# Fitting a nanobody to a STAS domain

The target, a STAS domain-containing protein from the FCB group, poses a mixed chemical problem. Methionines on its strands lie beside a helix rich in charged side chains, which runs into a loop bearing a tyrosine. A binder must cover nonpolar surface while offering partners to any polar groups it hides from water.

Target sequence: MYMAMNERMVNGVMVIELSGKFLNDPQVSDFVDRFSDLKESGAYKVVTDLGGVNYISSAGVGALVGGAKSLREDSGDLKLANLSERTENVLISRLGSVFNIFHTVDEAVNSF

Starting nanobody (VHH): QVQLQESGGGLVQPGGSLRLSCAASGSSFRIFAMGWYRQTPGNQRELVATINDEGHTLYADSLKGRFTISRENAENTVYLQMNSLKPEDTAIYYCKYVVVDYRGRLVDYWGQGTQVTVSS

Predicted starting complex, target first:
Amino acid sequence: MYMAMNERMVNGVMVIELSGKFLNDPQVSDFVDRFSDLKESGAYKVVTDLGGVNYISSAGVGALVGGAKSLREDSGDLKLANLSERTENVLISRLGSVFNIFHTVDEAVNSF
Amino acid sequence: QVQLQESGGGLVQPGGSLRLSCAASGSSFRIFAMGWYRQTPGNQRELVATINDEGHTLYADSLKGRFTISRENAENTVYLQMNSLKPEDTAIYYCKYVVVDYRGRLVDYWGQGTQVTVSS
Repeated sequence: MYMAMNERMVNGVMVIELSGKFLNDPQVSDFVDRFSDLKESGAYKVVTDLGGVNYISSAGVGALVGGAKSLREDSGDLKLANLSERTENVLISRLGSVFNIFHTVDEAVNSF
Repeated sequence: QVQLQESGGGLVQPGGSLRLSCAASGSSFRIFAMGWYRQTPGNQRELVATINDEGHTLYADSLKGRFTISRENAENTVYLQMNSLKPEDTAIYYCKYVVVDYRGRLVDYWGQGTQVTVSS
């Protein structure tokens, strides 16, 4: 399995747990489809838990950027949490100002 | 387990009104969101309206102003008031509940659907 997603609610915040490889299709398409469904249901405060993600493609990064932009239009946000040191270095060096990034899921949830 | 009871569909003339309702019952569940979707033959199910546990509503752009979603907190019931109905509103209408189970996990429940027919 290249990527798995699990969703849960934590104190009014939607936590989407991702694990595996966040590649092009179908992994990116599956995320985009489910994210859209959750937003339709009224999820504005979202944390993506990346602790299980060992690789993320440029399409995967784009999906996260798109998600963050989409939620910010409705006074929400898509925050990132629990990145591996390697993944964090890559994302922060390229996109540090785009995302709100936290060391733990709890810190990200509490920031809302 | 969550059990859904839909009502309010039927045949109505153009310009008429219908009120759909969908009630959820069962034990040990919390509702995050409720909503209505509709489907015509040969097409994908499309959003009509949703309402979440904070009262925030979202409508398909083309339906805003004619349809109103509301919820009754004490009864775990969602309503769809449909006014100024047009033939193109003819579809099967499905309620959807997004429920948080005792473990915090999300579970989607769909109703069986109720037919709405707008015809002279």

Every structure and outcome here is computed rather than measured. Numbering is sequential along each chain, not by an antibody scheme. Each step edits the working design, the best binder so far, and residues are the binder's unless marked as the target's.

## CDR3 and the target strand

Problem 1. Binder G104 makes a backbone-to-backbone hydrogen bond with target M9, and R105 grazes target N6 and E7. Is predicted binding enhanced by G104I with R105A?

Solution. No, it is greatly diminished, and the starting design stays. The variant has no reliable bound position. A branched isoleucine may distort the backbone that pairs with the target strand, though this step cannot separate the two edits.

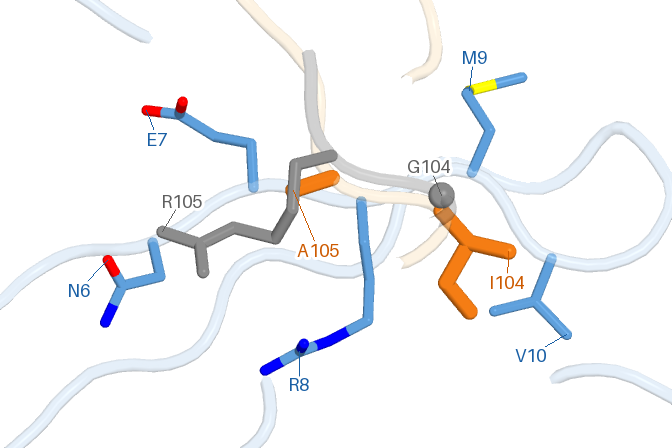
G104I and R105A beside target N6 through V10, with old side chains gray, new ones orange and target residues blue. The close-ups each come from a single predicted structure, whose polar contacts are dashed; some don't hold up in repeat predictions, and the text doesn't count them.

## Around the end of the target helix

Problem 2. Binder R30 has no steady partner, and L58 brushes target K39 and E40. How does predicted affinity change with R30T and L58H?

Solution. It falls sharply, so neither edit is kept. The modelled binder no longer settles convincingly on the target. Histidine may be too polar for position 58, or R30 may matter indirectly, but such sparse contacts do not explain so large a loss.

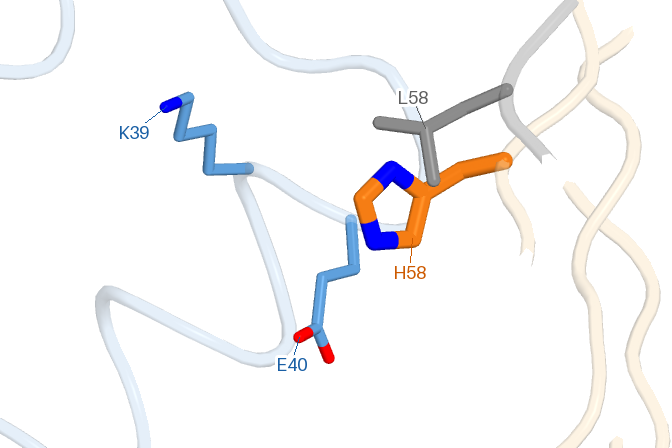
L58H beside target K39 and E40.

Problem 3. Binder L58 still lies at the fringe of target K39 and E40. Is L58I a predicted upgrade?

Solution. Yes, an upgrade, and it enters the working design. I58 rests against target E40. Elsewhere, L106 gains a backbone hydrogen bond with target E7, while N52 loses its packing against target G42. Branching nearer the backbone probably helps isoleucine meet the nonpolar stem of the glutamate.

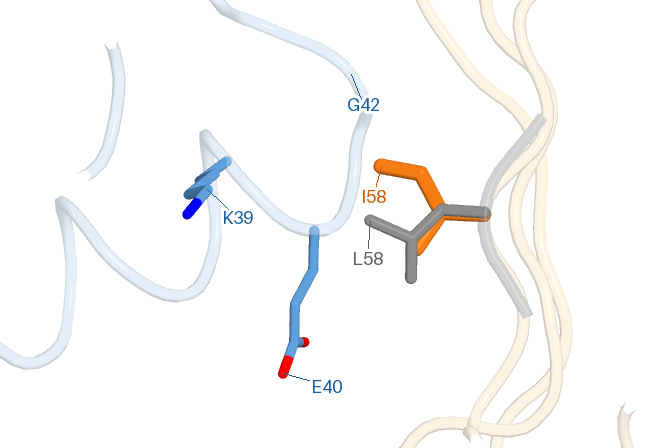
L58I with target K39, E40 and G42.

Problem 4. Binder N52 hydrogen-bonds to the backbone of target G42, and V98 just reaches target S41. With N52Y and V98Y, is the binder predicted to hold more tightly or more loosely than the working design?

Solution. Far more loosely, and both edits are dropped. No dependable complex emerges. Two large rings may crowd the end of the helix, and the asparagine's amide is gone, but either edit could be responsible.

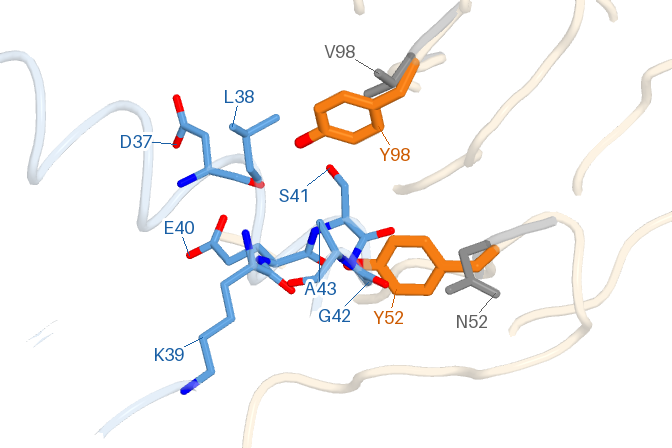
N52Y and V98Y laid onto the earlier design's pose, beside target D37 through A43.

Problem 5. Binder I58 sits against target E40. What verdict does I58Y earn?

Solution. Unfavourable: predicted binding goes down, and I58 stays. Tyrosine still contacts target E40, but framework residue Y37 loses its hydrogen bond to that glutamate. The larger ring may nudge the glutamate away from its polar partner, a cost that renewed packing between N52 and target G42 apparently cannot repay.

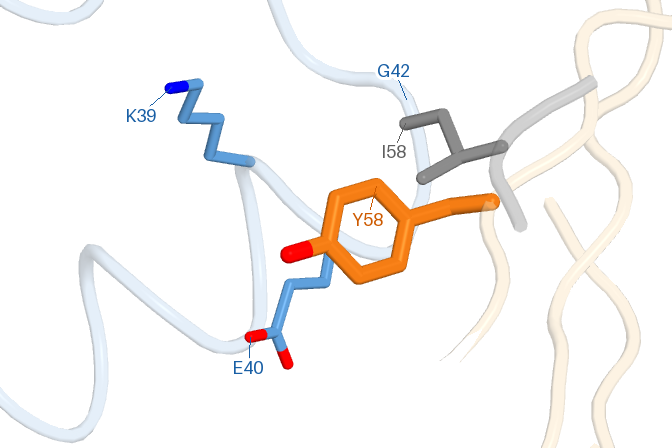
I58Y with target K39, E40 and G42.

## CDR1, CDR2 and the target loop

Problem 6. Binder F32 lies across target M9, M14, S41, G42 and A43, and R105 now hydrogen-bonds to target N6. Does F32K with R105Q outperform the working design?

Solution. No, it underperforms badly in predicted binding and is discarded. Its placement on the target becomes uncertain. The likelier culprit is the charged, flexible lysine replacing a ring over the methionines, although R105 changes too.

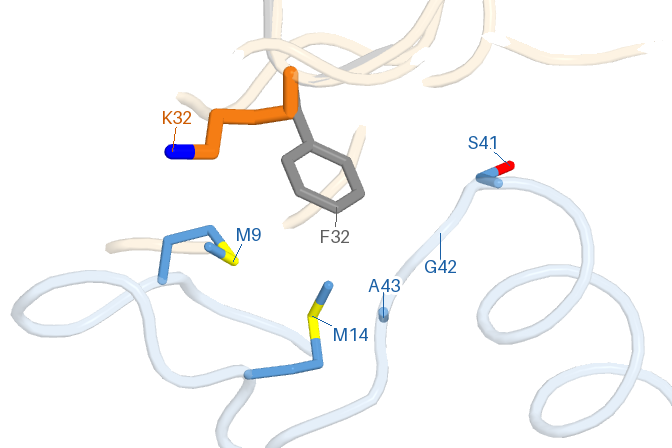
F32K laid onto the earlier design's pose, with target M9, M14, S41, G42 and A43.

Problem 7. Binder A33 contacts target S41, while H56 has no consistent partner in the working design. Is predicted binding enhanced by A33S with H56R?

Solution. Yes, enhanced, and both edits carry forward. S33 keeps the contact with target S41 and adds a hydrogen bond to its backbone. R56 lies against target Y44 and forms a salt bridge with target D74. Serine adds a hydroxyl with little bulk, and arginine has the reach to pass a ring and meet an acid. Either or both may supply the gain.

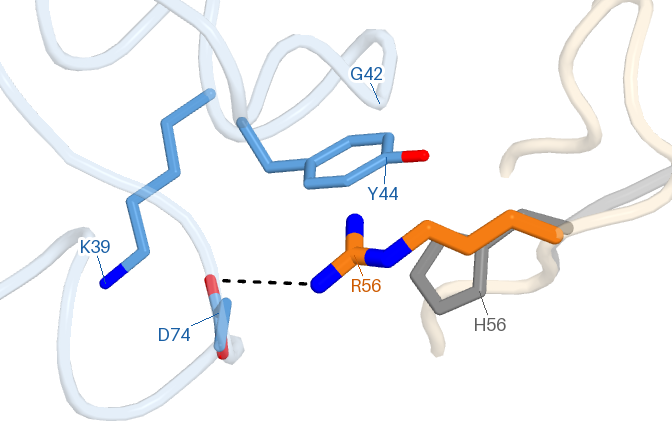
H56R with target K39, G42, Y44 and D74.

## CDR3 side chains along the strand

Problem 8. Binder L106 leans on target E7 and M14. What happens to predicted affinity with L106I?

Solution. It rises, and I106 joins the working design. Isoleucine contacts target E7, R8, M9 and M14, with a backbone hydrogen bond to target E7, and F32 picks up contact with target G42. Beta-branched residues favour extended backbones, so this one may steady the pairing with the strand while covering more of it.

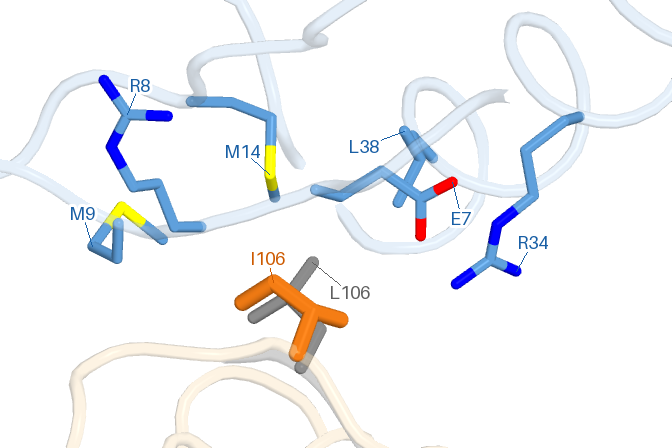
L106I with target E7, R8, M9, M14, R34 and L38.

Problem 9. Binder R105 now only skims target E7 and R8. Is R105Q an upgrade?

Solution. No, the prediction makes it more of a sidegrade, and R105 stays. Glutamine makes similarly glancing contact with target N6, E7 and R8, so the charge here seems to matter little. This also points to F32K as the main trouble in step 6.

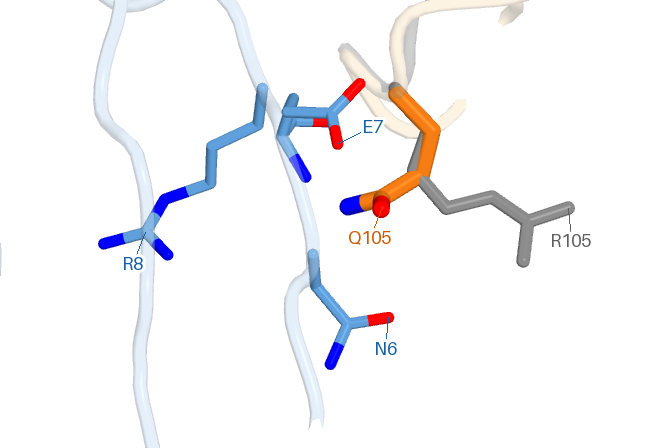
R105Q beside target N6, E7 and R8.

## The helix face and the methionine patch

Problem 10. Binder V98 lightly touches target S41, and D108 forms a salt bridge with target R34. Is a variant with V98L and D108Y expected to bind more tightly or more loosely than the working design?

Solution. More loosely, so it is set aside. L98 presses against target S41, but Y108 only grazes target E7 and L38. The lost salt bridge plausibly outweighs both the added packing and the end of a close approach between the like charges of binder K96 and target R34.

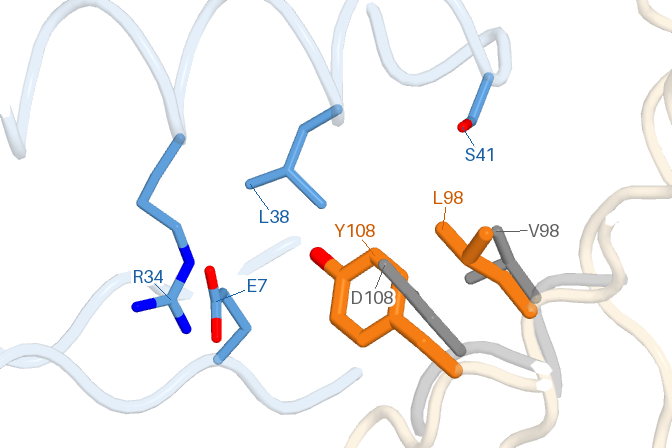
D108Y and V98L with target E7, R34, L38 and S41.

Problem 11. Binder F32 spans target M9, M14 and S41 through A43. What is the verdict on F32N?

Solution. Strongly unfavourable: predicted binding goes far down, and F32 stays. The model finds no trustworthy bound arrangement. As a lone edit, this ties the loss to position 32, where a small polar amide probably cannot replace a broad nonpolar ring.

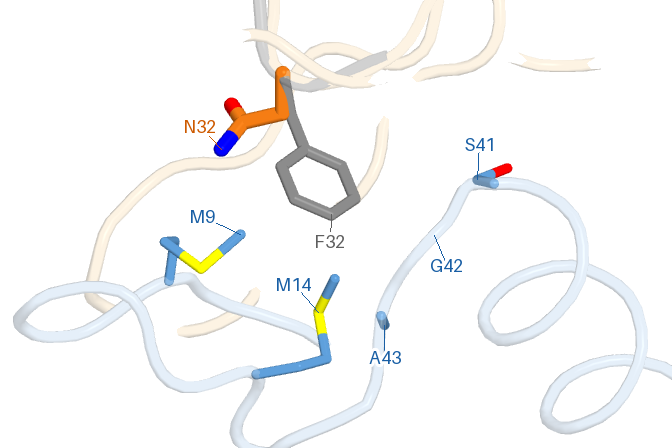
F32N laid onto the earlier design's pose, with target M9, M14, S41, G42 and A43.

Problem 12. Binder V98 brushes target S41, and D108 pairs with target R34. Does V98A with D108V outperform the working design in predicted binding?

Solution. No, it underperforms, and neither edit is kept. Neither new side chain holds a steady contact. F32 also loses touch with target G42, and I106 with target R8, although K96 no longer crowds target R34. As in step 10, the missing salt bridge is a plausible cause, but position 98 may contribute.

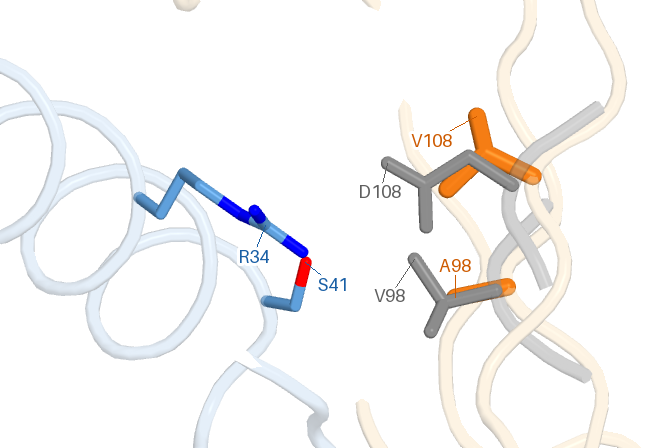
D108V and V98A with target R34 and S41.

Problem 13. Binder F32 covers target M9, M14 and S41 through A43. T50 contacts target E40 and S41 and hydrogen-bonds to the glutamate's backbone. Do F32V and T50F enhance predicted binding?

Solution. No, they diminish it severely, and the working design stands. No credible docking remains. Valine may be too short to span the patch, while phenylalanine at 50 removes a hydroxyl and adds bulk against the helix. Their shares of the loss are unknown.

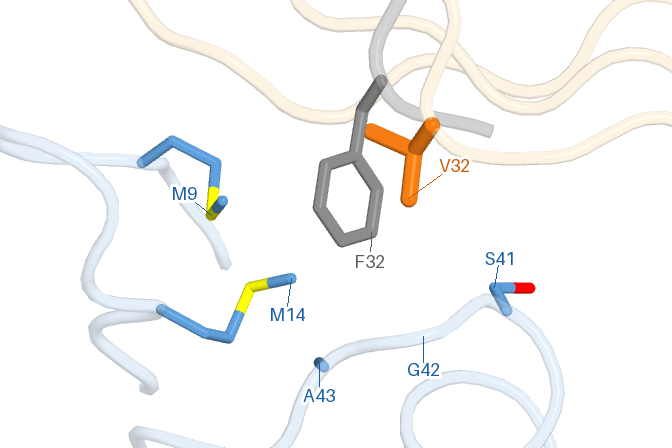
F32V with target M9, M14, S41, G42 and A43.

Problem 14. Binder N52 rests on target G42 and hydrogen-bonds to its backbone, while D108 bridges to target R34. How does predicted affinity respond to N52I with D108A?

Solution. It falls, and both edits are dropped. I52 contacts target G42 and Y44 without the hydrogen bond, and A108 has no lasting partner. K96 gains a salt bridge with target D37 and a hydrogen bond to target S41, but F32 and S33 lose packing against target S41, as does T50 against target E40. The rearranged contacts apparently fail to replace the original ones, though neither edit can be singled out.

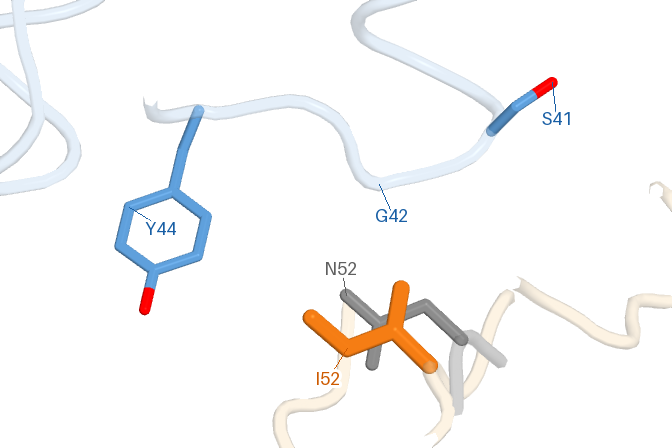
N52I with target S41, G42 and Y44.

Problem 15. Binder F32 links target M9 and M14 with target S41 through A43. Is F32S an upgrade?

Solution. No, it is a large predicted downgrade, and F32 stays. Serine makes no stable contact, and the binder shifts. N52 loses its hydrogen bond to target G42, and E54 its packing against target Y44. The ring therefore seems to help hold CDR2 in place as well.

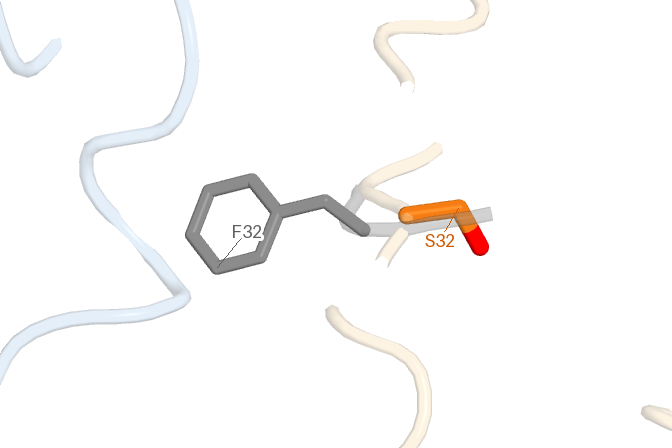
F32S with the old binder laid onto the new pose, and no target residue near enough to draw.

## The CDR3 backbone

Problem 16. Binder G104 hydrogen-bonds, backbone to backbone, with target M9. Is the G104N variant predicted to bind more tightly or more loosely than the working design?

Solution. Neither: it is predicted to bind about as well, and G104 stays. N104 preserves the backbone bond. Asparagine tolerates some backbone shapes that suit glycine but strain isoleucine, which may explain the contrast with step 1, though that variant also carries R105A.

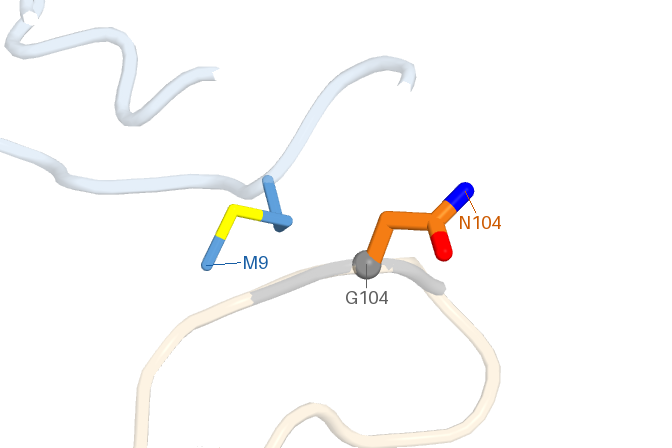
G104N beside target M9.

## The whole interface

The best design is the one from step 8, carrying L58I, A33S, H56R and L106I. It is predicted to bind far better than the start, and its interface is modelled with confidence.

Final sequence: QVQLQESGGGLVQPGGSLRLSCAASGSSFRIFSMGWYRQTPGNQRELVATINDEGRTIYADSLKGRFTISRENAENTVYLQMNSLKPEDTAIYYCKYVVVDYRGRIVDYWGQGTQVTVSS

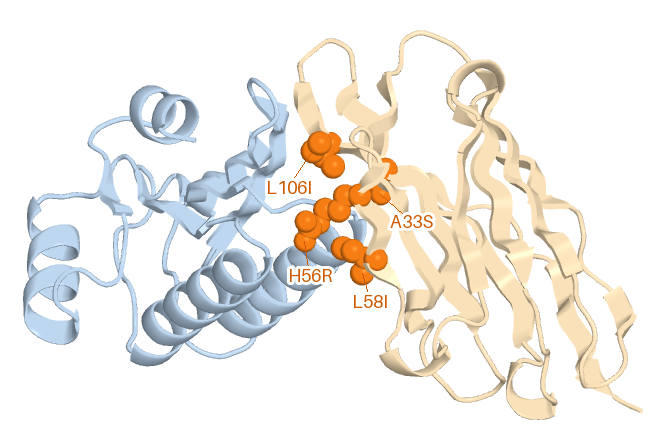
The final complex, with the target pale blue, the binder pale orange and side chains that differ from the start as orange spheres.

Above all, the predictions favour phenylalanine at binder position 32, over target M9, M14 and the start of the loop. Every variant with a smaller or charged residue there fares far worse. They favour isoleucine over leucine at 106, along the target strand, and at 58, against target E40.

Around these nonpolar contacts, the favoured design uses small polar side chains, S33, T50 and N52, to bond with the target backbone where the helix ends. Y37 bonds to target E40, and E54 to target Y44. R56 and D108 offer opposite charges to target D74 and R34, respectively. Support for positions 33, 50, 52, 56 and 108 comes from paired edits, while 37 and 54 are untested.

Glutamine at 105 and asparagine at 104 are tolerated without predicted gain. The predictions discourage tyrosine at 58 and, less certainly, histidine there, isoleucine at 104, large rings at 50, 52 or 98, and removal of the acid at 108.